The starting design was a helical minibinder of 65 residues, set against an Rrf2 family transcriptional regulator from Actinomycetes. All structures and binding effects described here were predicted by computation, not measured.

Target: MDTRFSVAVHALVLVSQAEEPDGPITSARIATSTGVNASYVRKVMAGLGQAGIVGSHPGSAGYHMLMDPRDVTLLAVHDAACGHPVHAIDMHRTPNDACVVGRHIEPVLTPMFAEAEDALRRALASRTLADCITAMRARLSPAERAELNHGGTR

Starting design: MDVEELLALSDEEFRRAMAEMGIEEYERYLRLLERYAGKRAAGRYVAFQLALARLRRERRERQER

A model of the two together, with the target as the first chain:
Amino acid sequence: MDTRFSVAVHALVLVSQAEEPDGPITSARIATSTGVNASYVRKVMAGLGQAGIVGSHPGSAGYHMLMDPRDVTLLAVHDAACGHPVHAIDMHRTPNDACVVGRHIEPVLTPMFAEAEDALRRALASRTLADCITAMRARLSPAERAELNHGGTR
Amino acid sequence: MDVEELLALSDEEFRRAMAEMGIEEYERYLRLLERYAGKRAAGRYVAFQLALARLRRERRERQER
Repeated sequence: MDTRFSVAVHALVLVSQAEEPDGPITSARIATSTGVNASYVRKVMAGLGQAGIVGSHPGSAGYHMLMDPRDVTLLAVHDAACGHPVHAIDMHRTPNDACVVGRHIEPVLTPMFAEAEDALRRALASRTLADCITAMRARLSPAERAELNHGGTR
Repeated sequence: MDVEELLALSDEEFRRAMAEMGIEEYERYLRLLERYAGKRAAGRYVAFQLALARLRRERRERQER
């Protein structure tokens, strides 16, 4: 898995928890909070936009949620932000078929790898953005909760 | 509309088109999009999965009790 996934979840927490007046969550604010550049953030956010998870304000003022965080699974965030399904396990492509193991290894391992990747997908699908927000807020002091409501900087 | 036309829509056009679809159309596009690659196809696939899950959840909640 790559860092687009974790950056996407981080960005969605910011976007979902900020109050609208005087504090749009822009790609620049997300870049500052995540520690990655704004161009990388825009690529991640474009994927989330194509999935209908976020939208942008008219005039490119920033991002807003298009879905209830309870409906946004971590699996959906991964697939939208990364642009592909979860893929954790690679198979080598050209085993030597002069060897009996080389001739047969792919059909042996394929269903086993599929089972392992299915377990990972189910784990990500079992959690939502709302779960992440709840876990975040449970760790915060009252002052820190107020900061979060103001996009982390007010 | 076919998948290529669907993928050519802007994000706003796509959201408007989805608002007029039902469960059968969501399921159809999910099957069709499984064979497409690229960030836009992946995003639209996710959009249909999320919409389908939401409609099924809402139906269960209406039938609650």

The binder sat mainly on its fourth helix. Its V46 rested against target A51, A76, D79 and A80, its L50 against I53, M67 and A76, and its R57 formed a salt bridge with D71. Binder A42 touched G83 and A47 touched A51, while K39 hydrogen-bonded to the backbone of K43. Binder R40 and, from the second helix, D11 met target Q50, and R15 met L66.

## Trial 1: positions 34 and 42

With E34→M and A42→N, predicted affinity rose sharply. In the third helix, E34 had made no lasting contact, whereas methionine lay against target P85 and R121. In the fourth, N42 kept the contact with G83, reached H84 and hydrogen-bonded to the backbone of D79, which an alanine side chain cannot do.

The pose also shifted: binder Y45 met D79 and P85, and Q49 met L75, while V46 lost A51 and A76, and A47 lost A51. Neither replacement could be credited alone. Both were kept, and this became the working design.

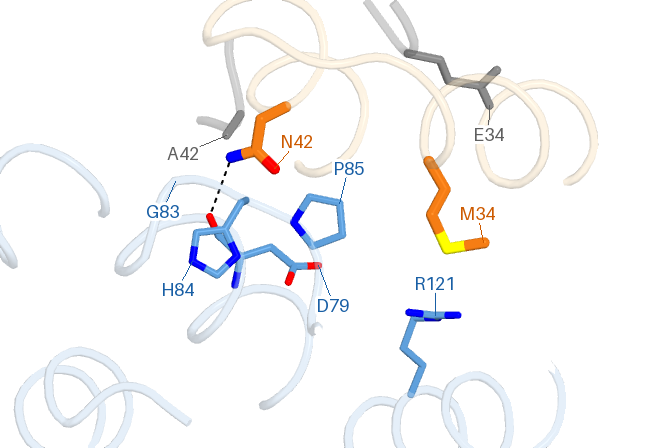
A42→N and E34→M with target D79, G83, H84, P85 and R121, showing old side chains in gray, new ones in orange and target residues in blue. Here and below, any dashes link polar atoms that lie close in one sampled model; the text goes by what most predictions agree on, which may be fewer bonds.

## Trial 2: positions 57 and 61

R57→M and E61→N seemed highly unfavorable to predicted binding, and no reliable pose emerged. On the fourth helix, R57 had paired with target D71 and E61 with target R70. Neutral side chains can form neither salt bridge, which probably outweighed any relief from moving R57's positive charge away from R70. Neither replacement was kept.

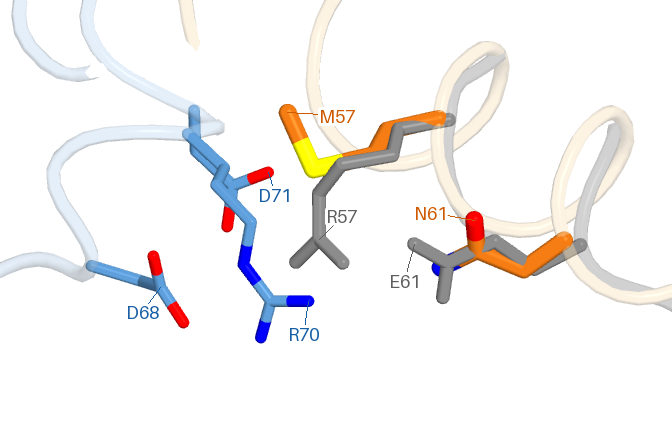
R57→M and E61→N laid onto the earlier design's pose, with target D68, R70 and D71.

## Trial 3: positions 17, 34 and 48

The variant with A17→V, M34→G and F48→L was predicted to bind about as well as the working design, which stayed in place. Positions 17 and 48 had no steady contact before or after. Glycine gave up M34's contacts with target P85 and R121 at no evident cost, hinting that the first trial's gain owed more to N42 or the shifted pose.

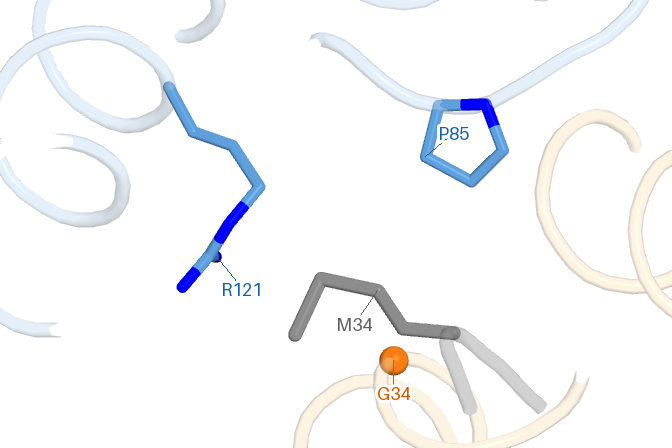
M34→G with target P85 and R121.

## Trial 4: positions 46 and 61

The binder with V46→R and E61→W was a far weaker predicted hit than the working design and could not be placed with confidence. V46 had rested on target D79 and A80. Arginine might in principle pair with D79, but was plausibly too long for this close-fitting spot. Tryptophan also removed E61's salt bridge to target R70. Both were dropped.

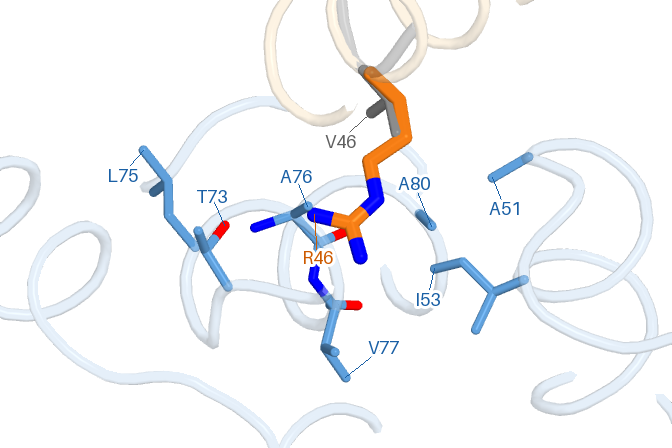
V46→R laid onto the earlier design's pose, with target A51, I53, T73, L75, A76, V77 and A80.

## Trial 5: positions 42, 53 and 57

Modeling suggested that N42→Y, A53→W and R57→H greatly loosened binding, leaving no dependable pose. Tyrosine replaced the small amide bonded to the backbone of target D79, tryptophan put a large ring where alanine had grazed D71 and T73, and mostly neutral histidine was a poor substitute in the D71 salt bridge. Any of these could have been responsible, and none was kept.

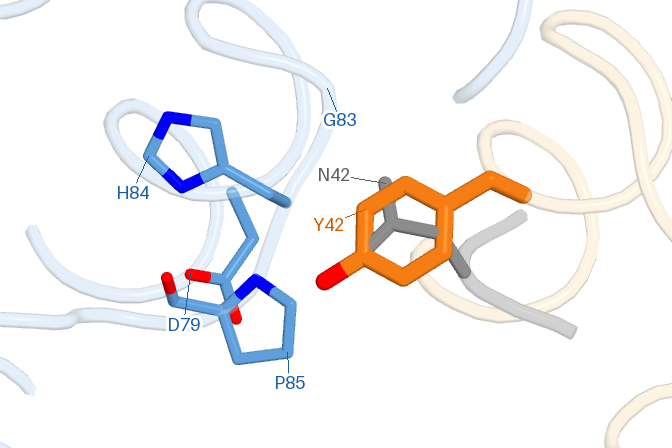
N42→Y with target D79, G83, H84 and P85.

## Trial 6: positions 50 and 53

With L50→Y and A53→G, computed affinity fell steeply and the pose became uncertain. L50 had occupied the nonpolar patch of target I53, M67 and A76, where tyrosine's ring and hydroxyl may have fitted badly. Glycine removed a light touch on D71 and T73, and it tends to destabilize helices. The working design was unchanged.

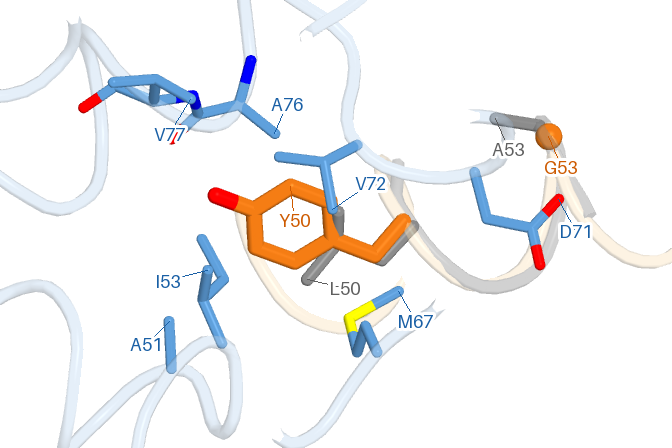
L50→Y and A53→G laid onto the earlier design's pose, with target A51, I53, M67, D71, V72, A76 and V77.

## Trial 7: positions 42, 50 and 57

N42→H, L50→I and R57→K together appeared very unfavorable to predicted binding and were rejected. The changes were chemically modest, yet no trustworthy pose remained. Histidine may have missed N42's hydrogen bond to target D79, and lysine keeps the charge facing D71 but lacks arginine's reach and broad bonding group. Isoleucine preserved the nonpolar character facing target I53 and M67. Their effects could not be separated.

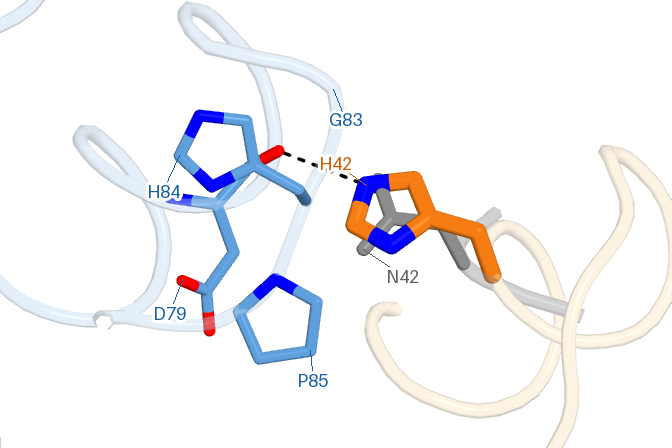
N42→H with target D79, G83, H84 and P85.

## Trial 8: positions 34, 57 and 61

The variant with M34→Y, R57→Y and E61→Q was predicted to bind much worse. Y57 hydrogen-bonded to the backbone of target M65 and lay against L66 and M67, but Q61 held no steady contact, and both salt bridges were gone. Y34 only brushed target R122.

In the shifted pose, binder N42 met R121 and Y45 met L75 and A125, but both lost their contacts with D79, and N42 left G83. The new contacts apparently did not compensate, and the variant was discarded.

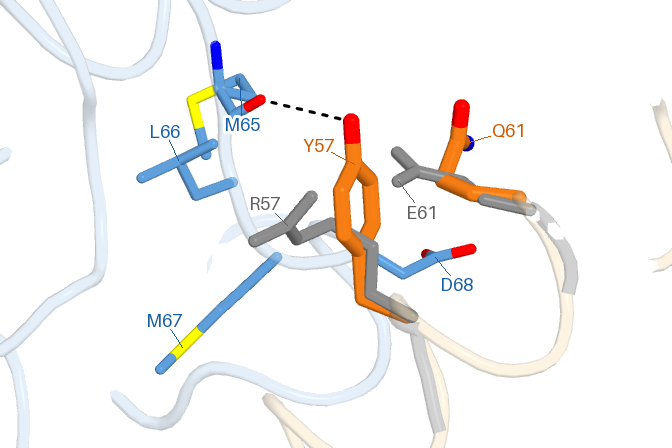
R57→Y and E61→Q, with the old binder laid onto the new pose, beside target M65, L66, M67 and D68.

## Trial 9: positions 24, 53 and 54

The binder with E24→D, A53→M and R54→L was a much weaker hit in the predictions, with no settled pose. E24, in the third helix, had made no steady contact. Methionine may have crowded target D71 and T73, while leucine replaced a positive residue resting on the acidic D71 with a greasy one. Nothing was carried forward.

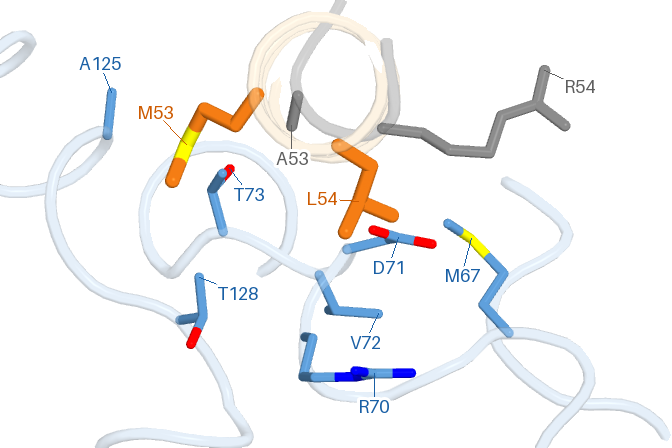
A53→M and R54→L laid onto the earlier design's pose, with target M67, R70, D71, V72, T73, A125 and T128.

## Trial 10: positions 54 and 57

The model indicated that R54→E and R57→E loosened binding severely, and it gave no reliable placement. Both arginines had contacted target D71. Reversing their charges removed a salt bridge and probably introduced repulsion from D71 and nearby D68, which the neighboring target R70 evidently could not offset. The arginines stayed.

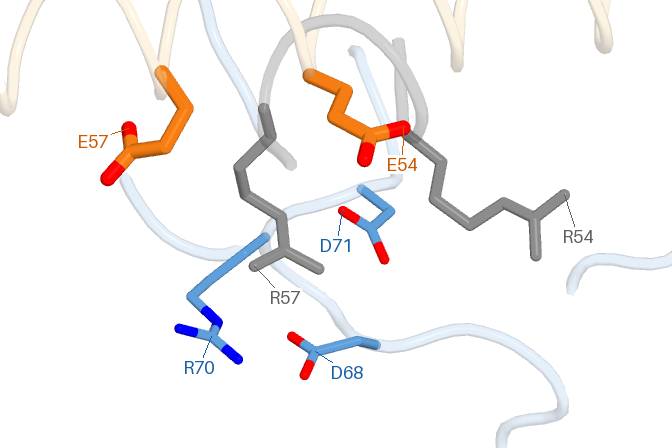
R57→E and R54→E with target D68, R70 and D71.

## Trial 11: positions 46 and 54

With V46→T and R54→H, expected affinity dropped sharply, and the pose was again unresolved. Threonine matches valine's shape but would bring a hydroxyl to the contact with target D79 and A80, where burying it might be costly. Histidine shortened and largely neutralized the side chain against D71. Either could have mattered, and neither was retained.

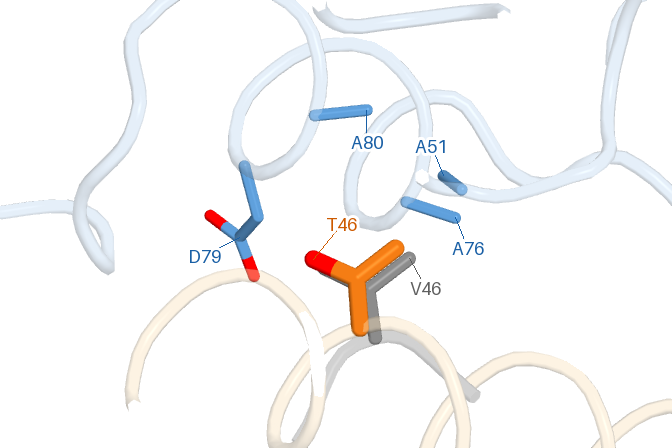
V46→T with target A51, A76, D79 and A80.

## Trial 12: positions 43 and 50

G43→A and L50→I, placed in the working design, seemed favorable to predicted binding. I50 kept leucine's contacts with target I53, M67 and A76 and added D71. A43 lightly touched Q50 and A51, and may have steadied the fourth helix better than glycine. Binder V46 regained A51 and A76, and A53 settled against D71.

Both replacements joined the working design, though their shares of the gain were unknown. The result suggested that isoleucine had not been the main problem in trial 7.

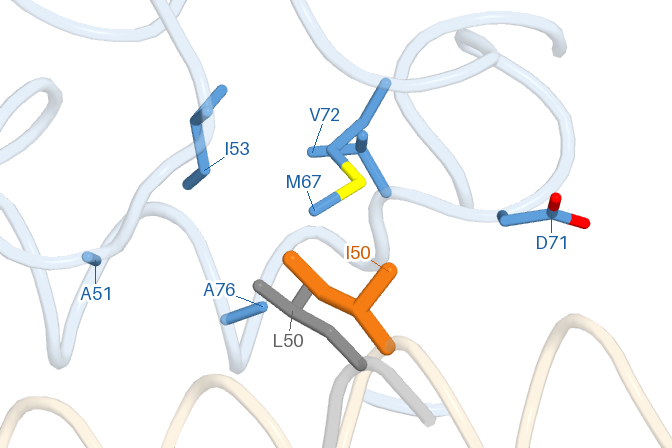
L50→I with target A51, I53, M67, D71, V72 and A76.

## Trial 13: positions 26, 37 and 47

The variant with Y26→L, A37→P and A47→M was predicted to bind better and became the working design. Methionine reached target A51, a nonpolar contact that the shorter alanine had not been holding. Positions 26 and 37 made no steady contact in either form, but could have acted through the fold, with proline perhaps stiffening the loop before the fourth helix. M47 therefore could not take sole credit.

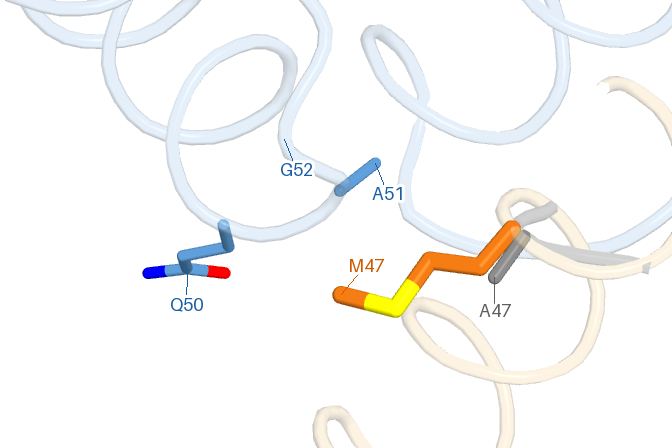
A47→M with target Q50, A51 and G52.

## Trial 14: positions 20 and 53

The binder with E20→A and A53→T was a comparable predicted hit to the working design. Position 20, in the second helix, had no lasting contact either way. Threonine kept alanine's contact with target D71 and added T73, so there seemed to be room for a slightly larger side chain, but no benefit. Neither replacement was adopted.

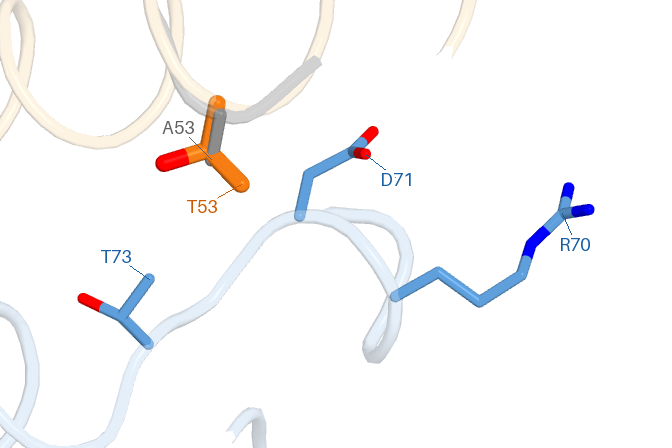
A53→T with target R70, D71 and T73.

## Trial 15: positions 43, 49 and 57

Modeling suggested that A43→V, Q49→Y and R57→E greatly weakened binding, with no convincing pose. Q49 had lain against target L75 and A76 and hydrogen-bonded to D79 and the backbone of A76, an arrangement tyrosine was unlikely to reproduce. R57 by now bridged both D68 and D71, which glutamate would repel. Valine also added bulk near target Q50 and A51. All three were dropped.

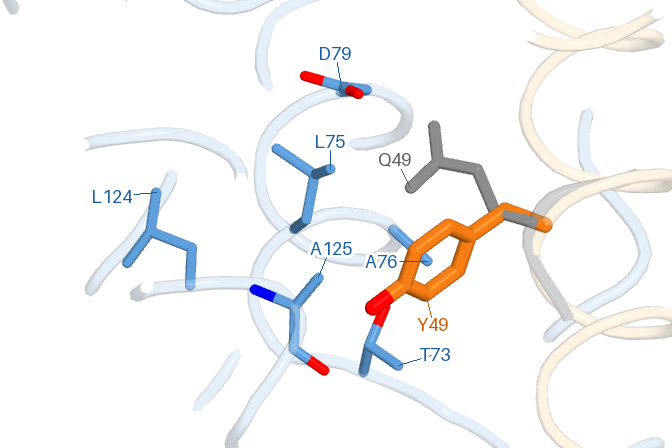
Q49→Y laid onto the earlier design's pose, with target T73, L75, A76, D79, L124 and A125.

## Trial 16: positions 2 and 3

With D2→T and V3→A, predicted affinity stayed about where it was. These positions at the binder's N-terminus made no steady contact with the target before or after, which fitted the outcome. The working design was left as it stood.

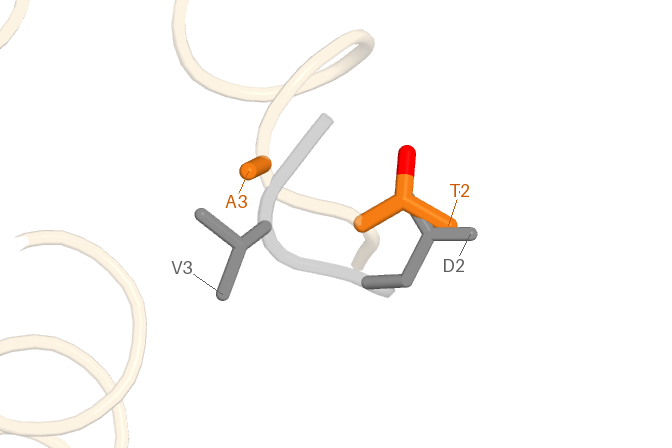
D2→T and V3→A, with no target residue close enough to be drawn.

## Trial 17: positions 12 and 53

E12→A and A53→T seemed inconsequential for predicted binding and were not kept. Position 12, in the second helix, held no target contact with either side chain. T53 again touched target T73 as well as D71, without an apparent gain.

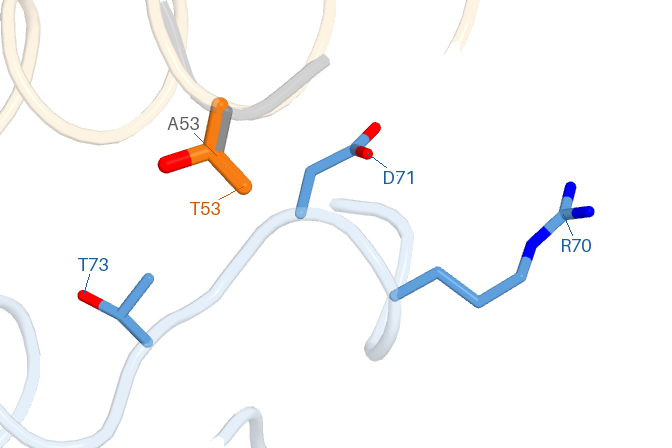
A53→T beside target R70, D71 and T73.

## Trial 18: positions 53 and 63

The variant with A53→T and Q63→N was predicted to bind about the same and was set aside. Position 63, near the end of the fourth helix, stayed free of steady contacts. Threonine's added touch on target T73 had now made little difference alongside three different replacements.

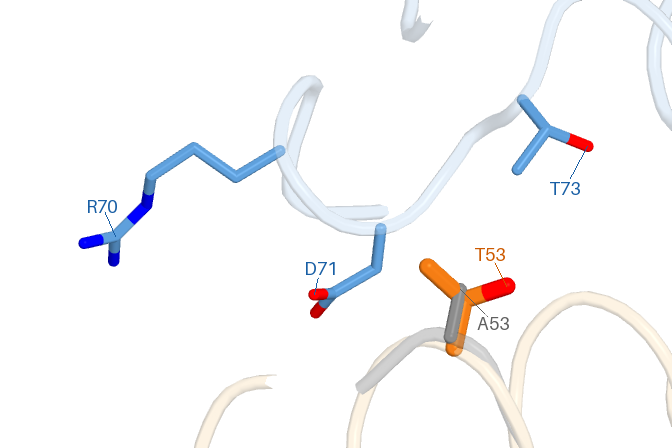
A53→T shown against target R70, D71 and T73.

## What the target favored

The best design overall came from trial 13 and carried Y26→L, E34→M, A37→P, A42→N, G43→A, A47→M and L50→I. It was predicted to bind far better than the start, with a confidently modeled interface.

Final design: MDVEELLALSDEEFRRAMAEMGIEELERYLRLLMRYPGKRANARYVMFQIALARLRRERRERQER

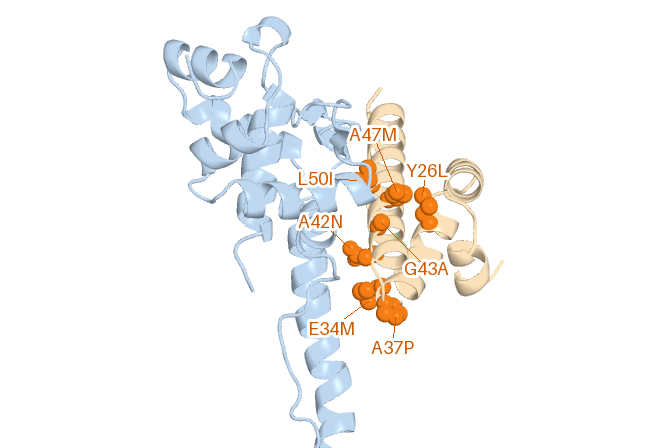
The whole final complex, with the target in pale blue, the binder in pale orange and side chains that differ from the start as orange spheres.

The predictions favored an interface carried by the binder's fourth helix, although replacements always came in groups, so preferences at single positions were inferred. Its center suited aliphatic side chains: V46 against target A51, A76 and A80, I50 against I53, M67 and A76, and M47 reaching A51. Beside these, the amides N42 and Q49 supplied hydrogen bonds around target D79. Farther along, complementary charges were favored, with R54 against D71, R57 bridging D68 and D71, and E61 pairing with R70.

Position 53 accepted alanine or threonine, and M34's contacts appeared dispensable. The predictions argued against rings at 42, 49 or 50, polar or charged residues at 46, and glycine or bulky residues at 53. Above all, they favored keeping the charged trio at 54, 57 and 61, since every variant that altered it, even one with lysine at 57, was predicted to bind far worse.